Engineer: The target is a polymerase beta nucleotidyltransferase domain-containing protein from Oligella: MRPSEALAKHNQDVKNIFSKYPLIKNPKVFGSVSRGEDTEESDIDFLIQAERGVTLFMVSRLKNELSELLGIDVDIVTENQLPPKHKNEIIETAISL

The starting nanobody, numbered sequentially along its chain, is: EVQLVESGGGVVQPGRSLRLSCAASGFTFSSYSTHWVRQAPGKGLEWIGNINEDGLTYYNPSLKSLVTISRDDSTNTLYLQMNSLRAEDTAIYYCARRTEKYSRYDSPFENLYWGKGTLVTVSS

Analyst: All structures and binding effects here are computed predictions, not measurements.

Engineer: What do Y102->P and S103->G do in the binder's CDR3?

Analyst: Predicted affinity rises, making this variant the baseline. Y102 rests against target T39, whereas P102 only grazes target R35, and G103 gives up serine's faint contacts. Binder R104 gains salt bridges to target D45 and D75, while binder E53 loses its bridge to target R2. Proline and glycine may reshape the loop to position R104, though neither can be credited alone.

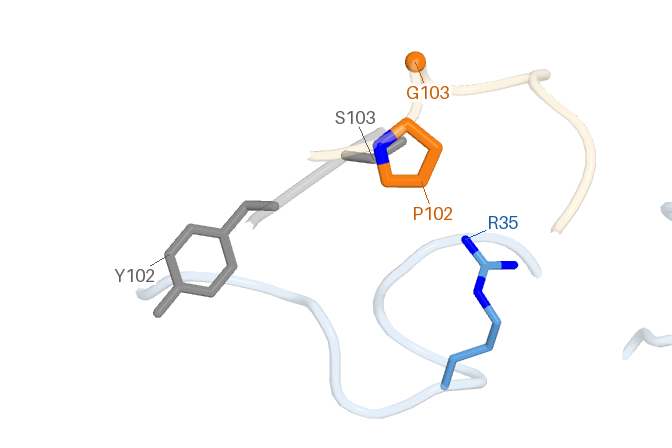
Y102->P and S103->G near target R35, with the old binder overlaid on the new pose (old side chains gray, new orange, target blue). In every panel, a dashed line is a polar contact in that particular model; the discussion ignores those that don't recur across predictions.

Engineer: How about P102->D with P108->D, also in CDR3?

Analyst: That variant ranks far lower. In the baseline, P102 brushes target R35, and P108 lies against target R35 and E89. With the aspartates, no reliable binding arrangement emerges. Lost loop rigidity or an acid beside E89 could be responsible.

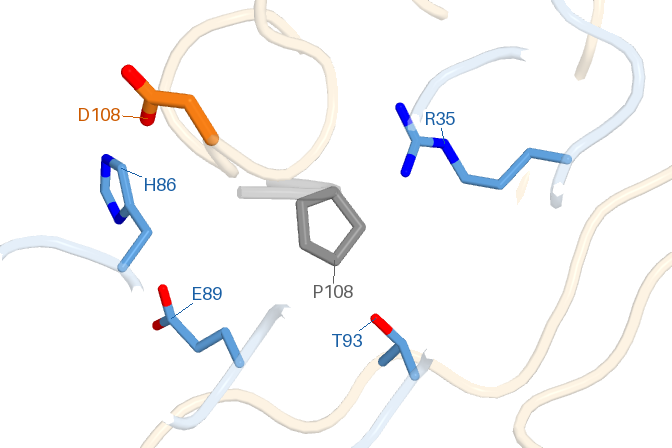
P108->D overlaid on the baseline pose, with target R35, H86, E89 and T93.

Engineer: And F109->L in the same loop?

Analyst: It is predicted to be helpful and joins the baseline. Both side chains sit against target E89, so the contacts don't explain the gain. The smaller, more flexible leucine may simply fit more comfortably.

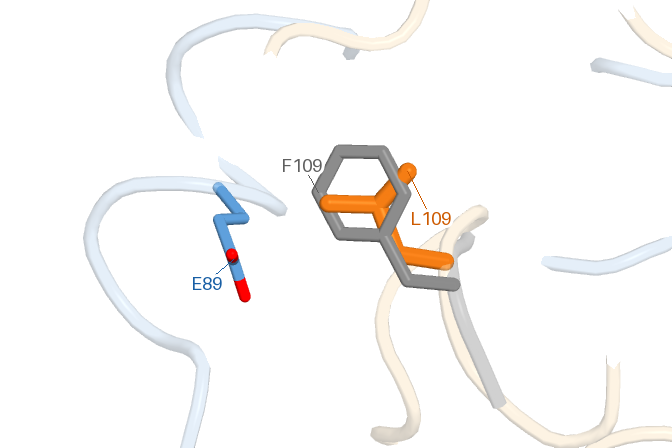
F109->L beside target E89.

Engineer: What happens with R98->K, at the base of CDR3?

Analyst: Predicted affinity falls, so arginine stays. Either residue forms a salt bridge with target E37 near the like-charged target R35. In the variant, binder D106 also bridges to R35 but approaches the acidic E37. Positive charge alone seems insufficient, and arginine's broad guanidinium group may suit this site better.

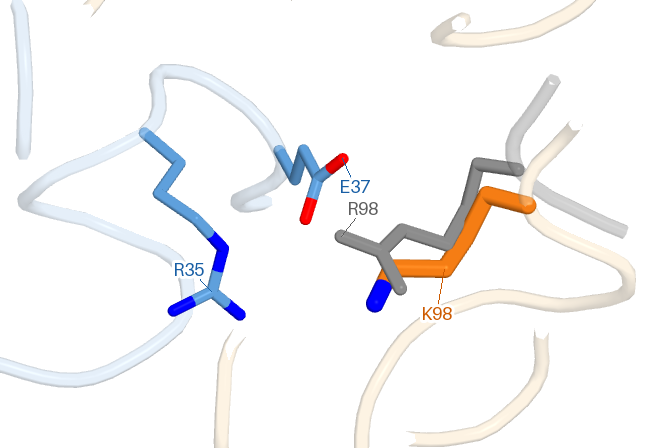
R98->K with target R35 and E37.

Engineer: What about its neighbor, T99->I?

Analyst: The substitution is predicted to be harmless, ranking about the same, and the baseline keeps threonine. Neither residue touches the target consistently. Binder P61, P108 and E110 lose packing against target I95, T93 and H86, respectively, at no evident cost.

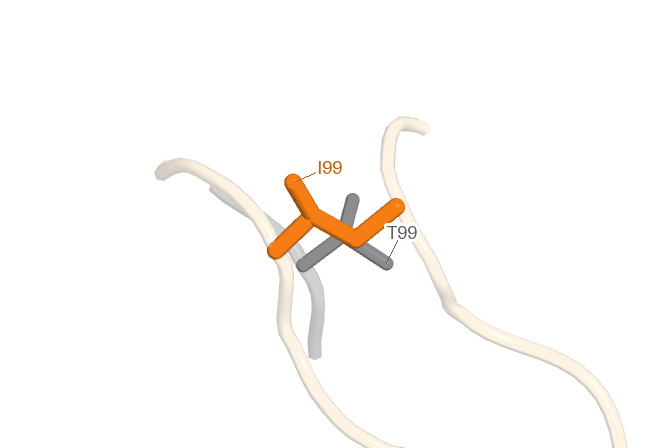
T99->I, with no target residue close enough to draw.

Engineer: How does N52->K in CDR2 fare?

Analyst: The predicted effect is strongly negative. Lysine keeps asparagine's hydrogen bond to the backbone of target G36 and adds packing there, but brings positive charge near target R2. Binder D54 loses its salt bridge to R2, and binder S33 loses its hydrogen bond and packing with target E37. The longer, charged side chain probably unsettles its neighbors.

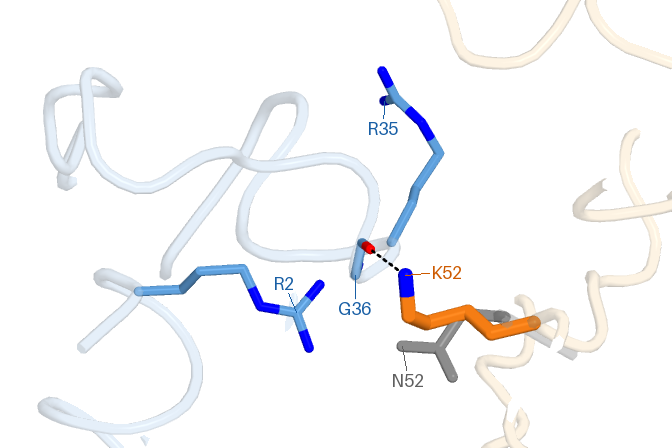
N52->K with target R2, R35 and G36.

Engineer: What comes of S107->K and E110->R in CDR3?

Analyst: Predicted affinity is much lower. In the baseline, both positions lean on target H86, with S107 hydrogen bonding to target E89 and E110 to H86. The variant cannot be placed with confidence. Long, positive side chains may disrupt this polar patch, despite the acidic E89.

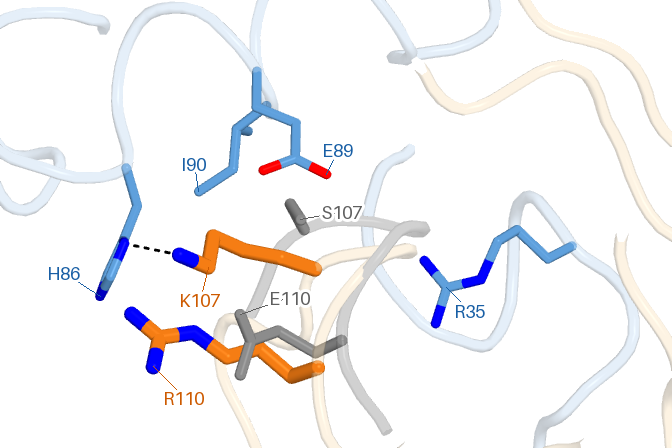
S107->K and E110->R with target R35, H86, E89 and I90.

Engineer: Suppose CDR3 takes D106->T, L109->K and E110->N.

Analyst: Together they are predicted to be very harmful. Beforehand, D106 skims target I90, L109 rests on target E89, and E110 hydrogen bonds to target H86. The new contacts are too uncertain to read. Removing acids while adding lysine makes the loop more positive, which may matter, but the causes can't be separated.

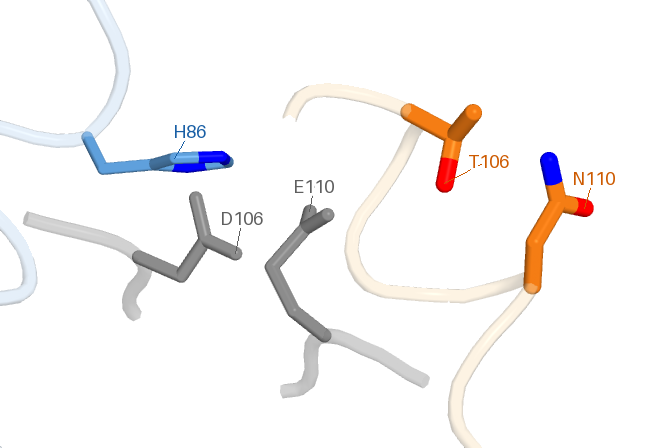
D106->T and E110->N overlaid on the baseline pose, with target H86.

Engineer: What about D54->E and Y58->F in CDR2, plus Y105->Q in CDR3?

Analyst: This variant ranks higher, and all three enter the baseline. E54 keeps the salt bridge to target R2, although near the acidic target E5. F58 still covers target R35 and G36 but no longer S34. Position 105 trades packing against target F30 and P83 for a backbone hydrogen bond to R35, while binder D106 settles against target F30 and I90. That rearrangement may supply the gain, but no substitution is isolated.

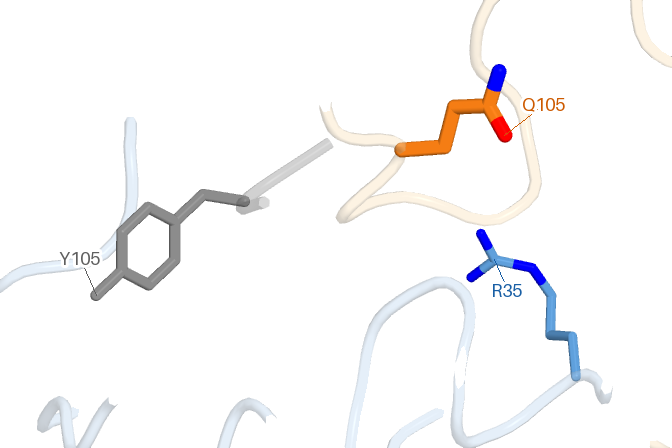
Y105->Q near target R35, with the old binder overlaid on the new pose.

Engineer: And N50->Q in CDR2 with R104->Q in CDR3?

Analyst: Predicted affinity falls sharply. N50 hydrogen bonds to the backbone of target R35, and R104 pairs with target D45 and D75. The variant has no dependable placement. Neutral Q104 cannot form salt bridges, and the longer Q50 may miss the backbone, so either could contribute.

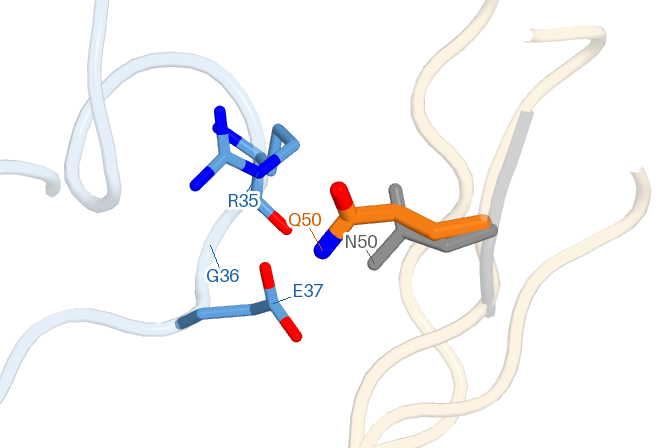
N50->Q overlaid on the baseline pose, with target R35, G36 and E37.

Engineer: How do R104->F and E110->R do together in CDR3?

Analyst: They rank far lower than the baseline. F104 touches target D45 but forfeits the salt bridges to D45 and D75. R110 retains glutamate's hydrogen bond and packing with target H86. The lost bridges are thus the likelier cause, although charge reversal at 110 may also count.

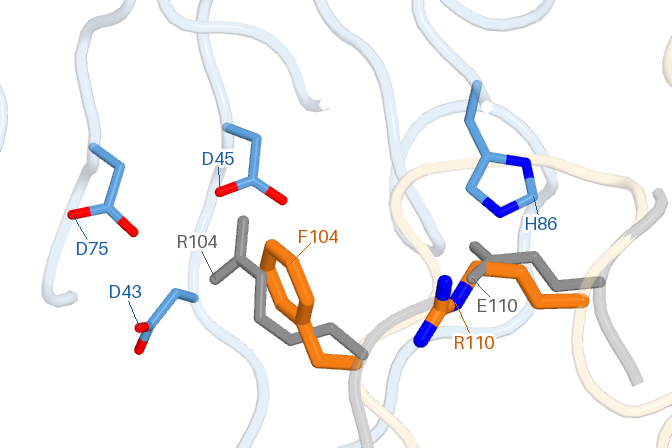
R104->F and E110->R with target D43, D45, D75 and H86.

Engineer: What follows from R98->Y, R104->H and D106->R in that loop?

Analyst: The predicted effect is heavily negative. The baseline arginines pair with target E37, D45 and D75, while D106 lies against target F30 and I90. No trustworthy complex emerges for the variant. Tyrosine and mostly neutral histidine are poor replacements for those charges, and arginine at 106 apparently cannot compensate.

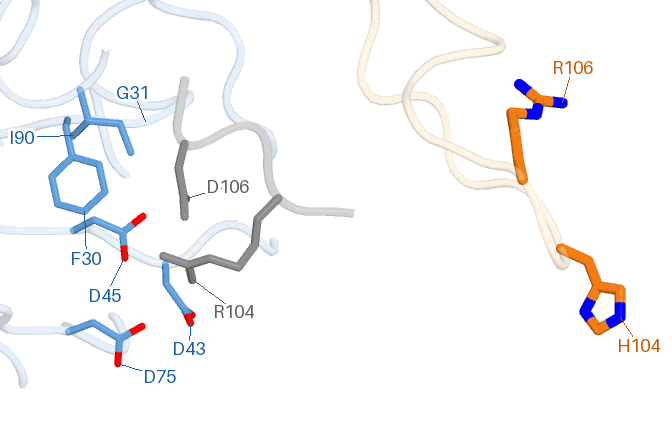
D106->R and R104->H overlaid on the baseline pose, with target residues including F30, D45, D75 and I90.

Engineer: What about H35->E in CDR1 with D106->E in CDR3?

Analyst: Predicted affinity is far lower. Binder H35 hydrogen bonds to target E37, and D106 already sits near target D45. The variant's geometry is unresolved, but glutamate at 35 would plausibly repel E37, and a longer acid at 106 could crowd D45.

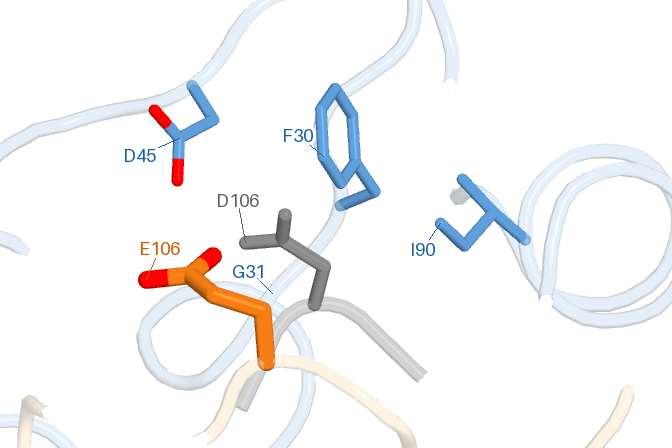
D106->E overlaid on the baseline pose, with target F30, G31, D45 and I90.

Engineer: How does CDR3 respond to R98->T, S107->T and E110->Q?

Analyst: The combination is predicted to be very harmful. The binder adopts a different pose, and these positions give up their bonds to target E37, E89 and H86. T98 has no lasting contact, T107 grazes target T55 and L56, and Q110 meets target R52. The original polar contacts may together help set the binder's orientation.

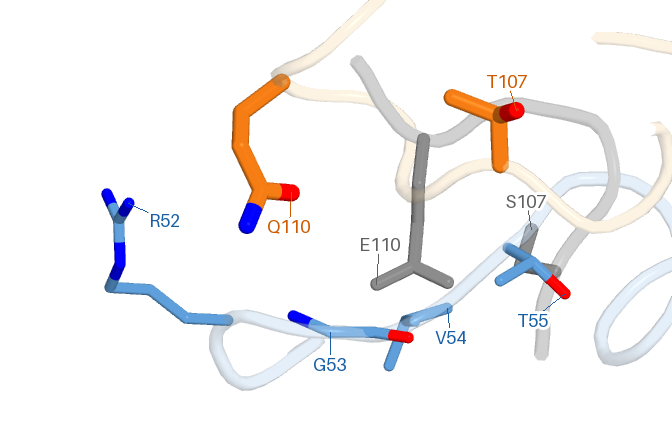
S107->T and E110->Q near target R52, G53, V54 and T55, with the old binder overlaid on the new pose.

Engineer: What does P108->Q in CDR3 do alone?

Analyst: It ranks much lower. Proline nestles against target R35 and T93, whereas glutamine leaves the binder without a convincing placement. A flexible polar residue may supply neither proline's compact surface nor its backbone constraint.

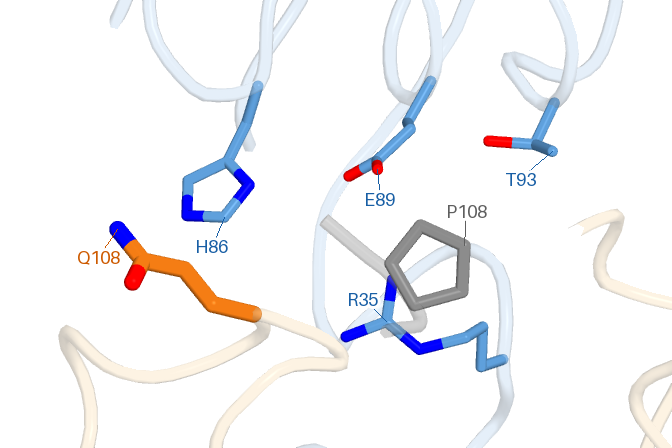
P108->Q overlaid on the baseline pose, with target R35, H86, E89 and T93.

Engineer: And P108->W?

Analyst: Predicted affinity falls steeply here too. Tryptophan offers more surface for target R35 and T93, yet the complex becomes uncertain. Alongside glutamine and the earlier paired aspartate substitution, this suggests that the site depends on proline's small, rigid ring.

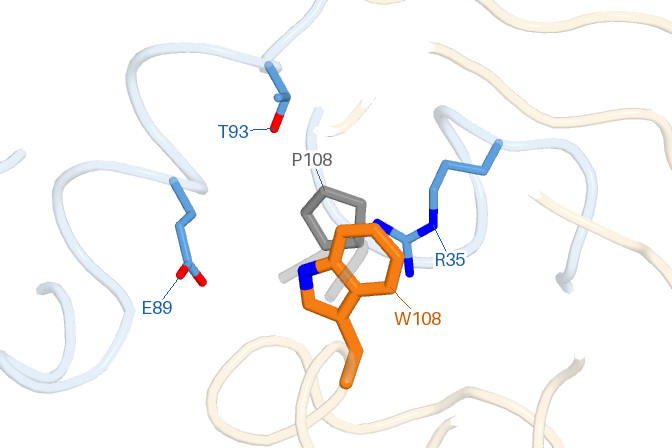
P108->W overlaid on the baseline pose, with target R35, E89 and T93.

Engineer: Which design ranks highest overall?

Analyst: The one carrying D54->E, Y58->F, Y102->P, S103->G, Y105->Q and F109->L. It ranks far above the start, with moderate confidence in its predicted interface. Its sequence is: EVQLVESGGGVVQPGRSLRLSCAASGFTFSSYSTHWVRQAPGKGLEWIGNINEEGLTFYNPSLKSLVTISRDDSTNTLYLQMNSLRAEDTAIYYCARRTEKPGRQDSPLENLYWGKGTLVTVSS

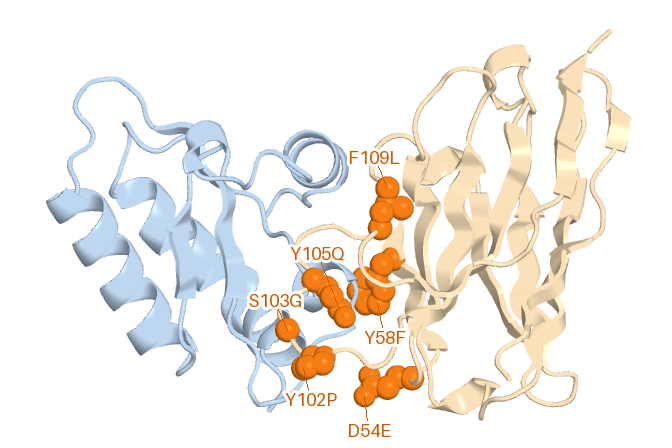
The final complex, with the target pale blue, the binder pale orange and substituted side chains as orange spheres.

Engineer: So what does this target want from a binder?

Analyst: The predictions favor a close polar fit around target R35, G36 and E37. Binder S33, H35 and R98 engage E37, while N50 and N52 hydrogen bond to the target backbone. Aromatic binder residues W47 and F58 provide packing there, and acids at binder positions 53 and 54 pair with target R2.

In CDR3, they favor P102 and G103 together, with arginine at 104 reaching target D45 and D75. Binder Q105 makes a backbone hydrogen bond to target R35, and D106 rests on target F30 and I90. Small, polar S107 and acidic E110 hydrogen bond to target E89 and H86, though support for all these positions comes from combined substitutions.

Single substitutions give the clearest preferences: asparagine over lysine at 52, arginine over lysine at 98, proline at 108 and leucine over phenylalanine at 109. The predictions argue against positive charge beside target R2 and, less directly, against an acid facing target E37, removing the binder's bridging arginines, or adding positive residues across binder positions 106 to 110.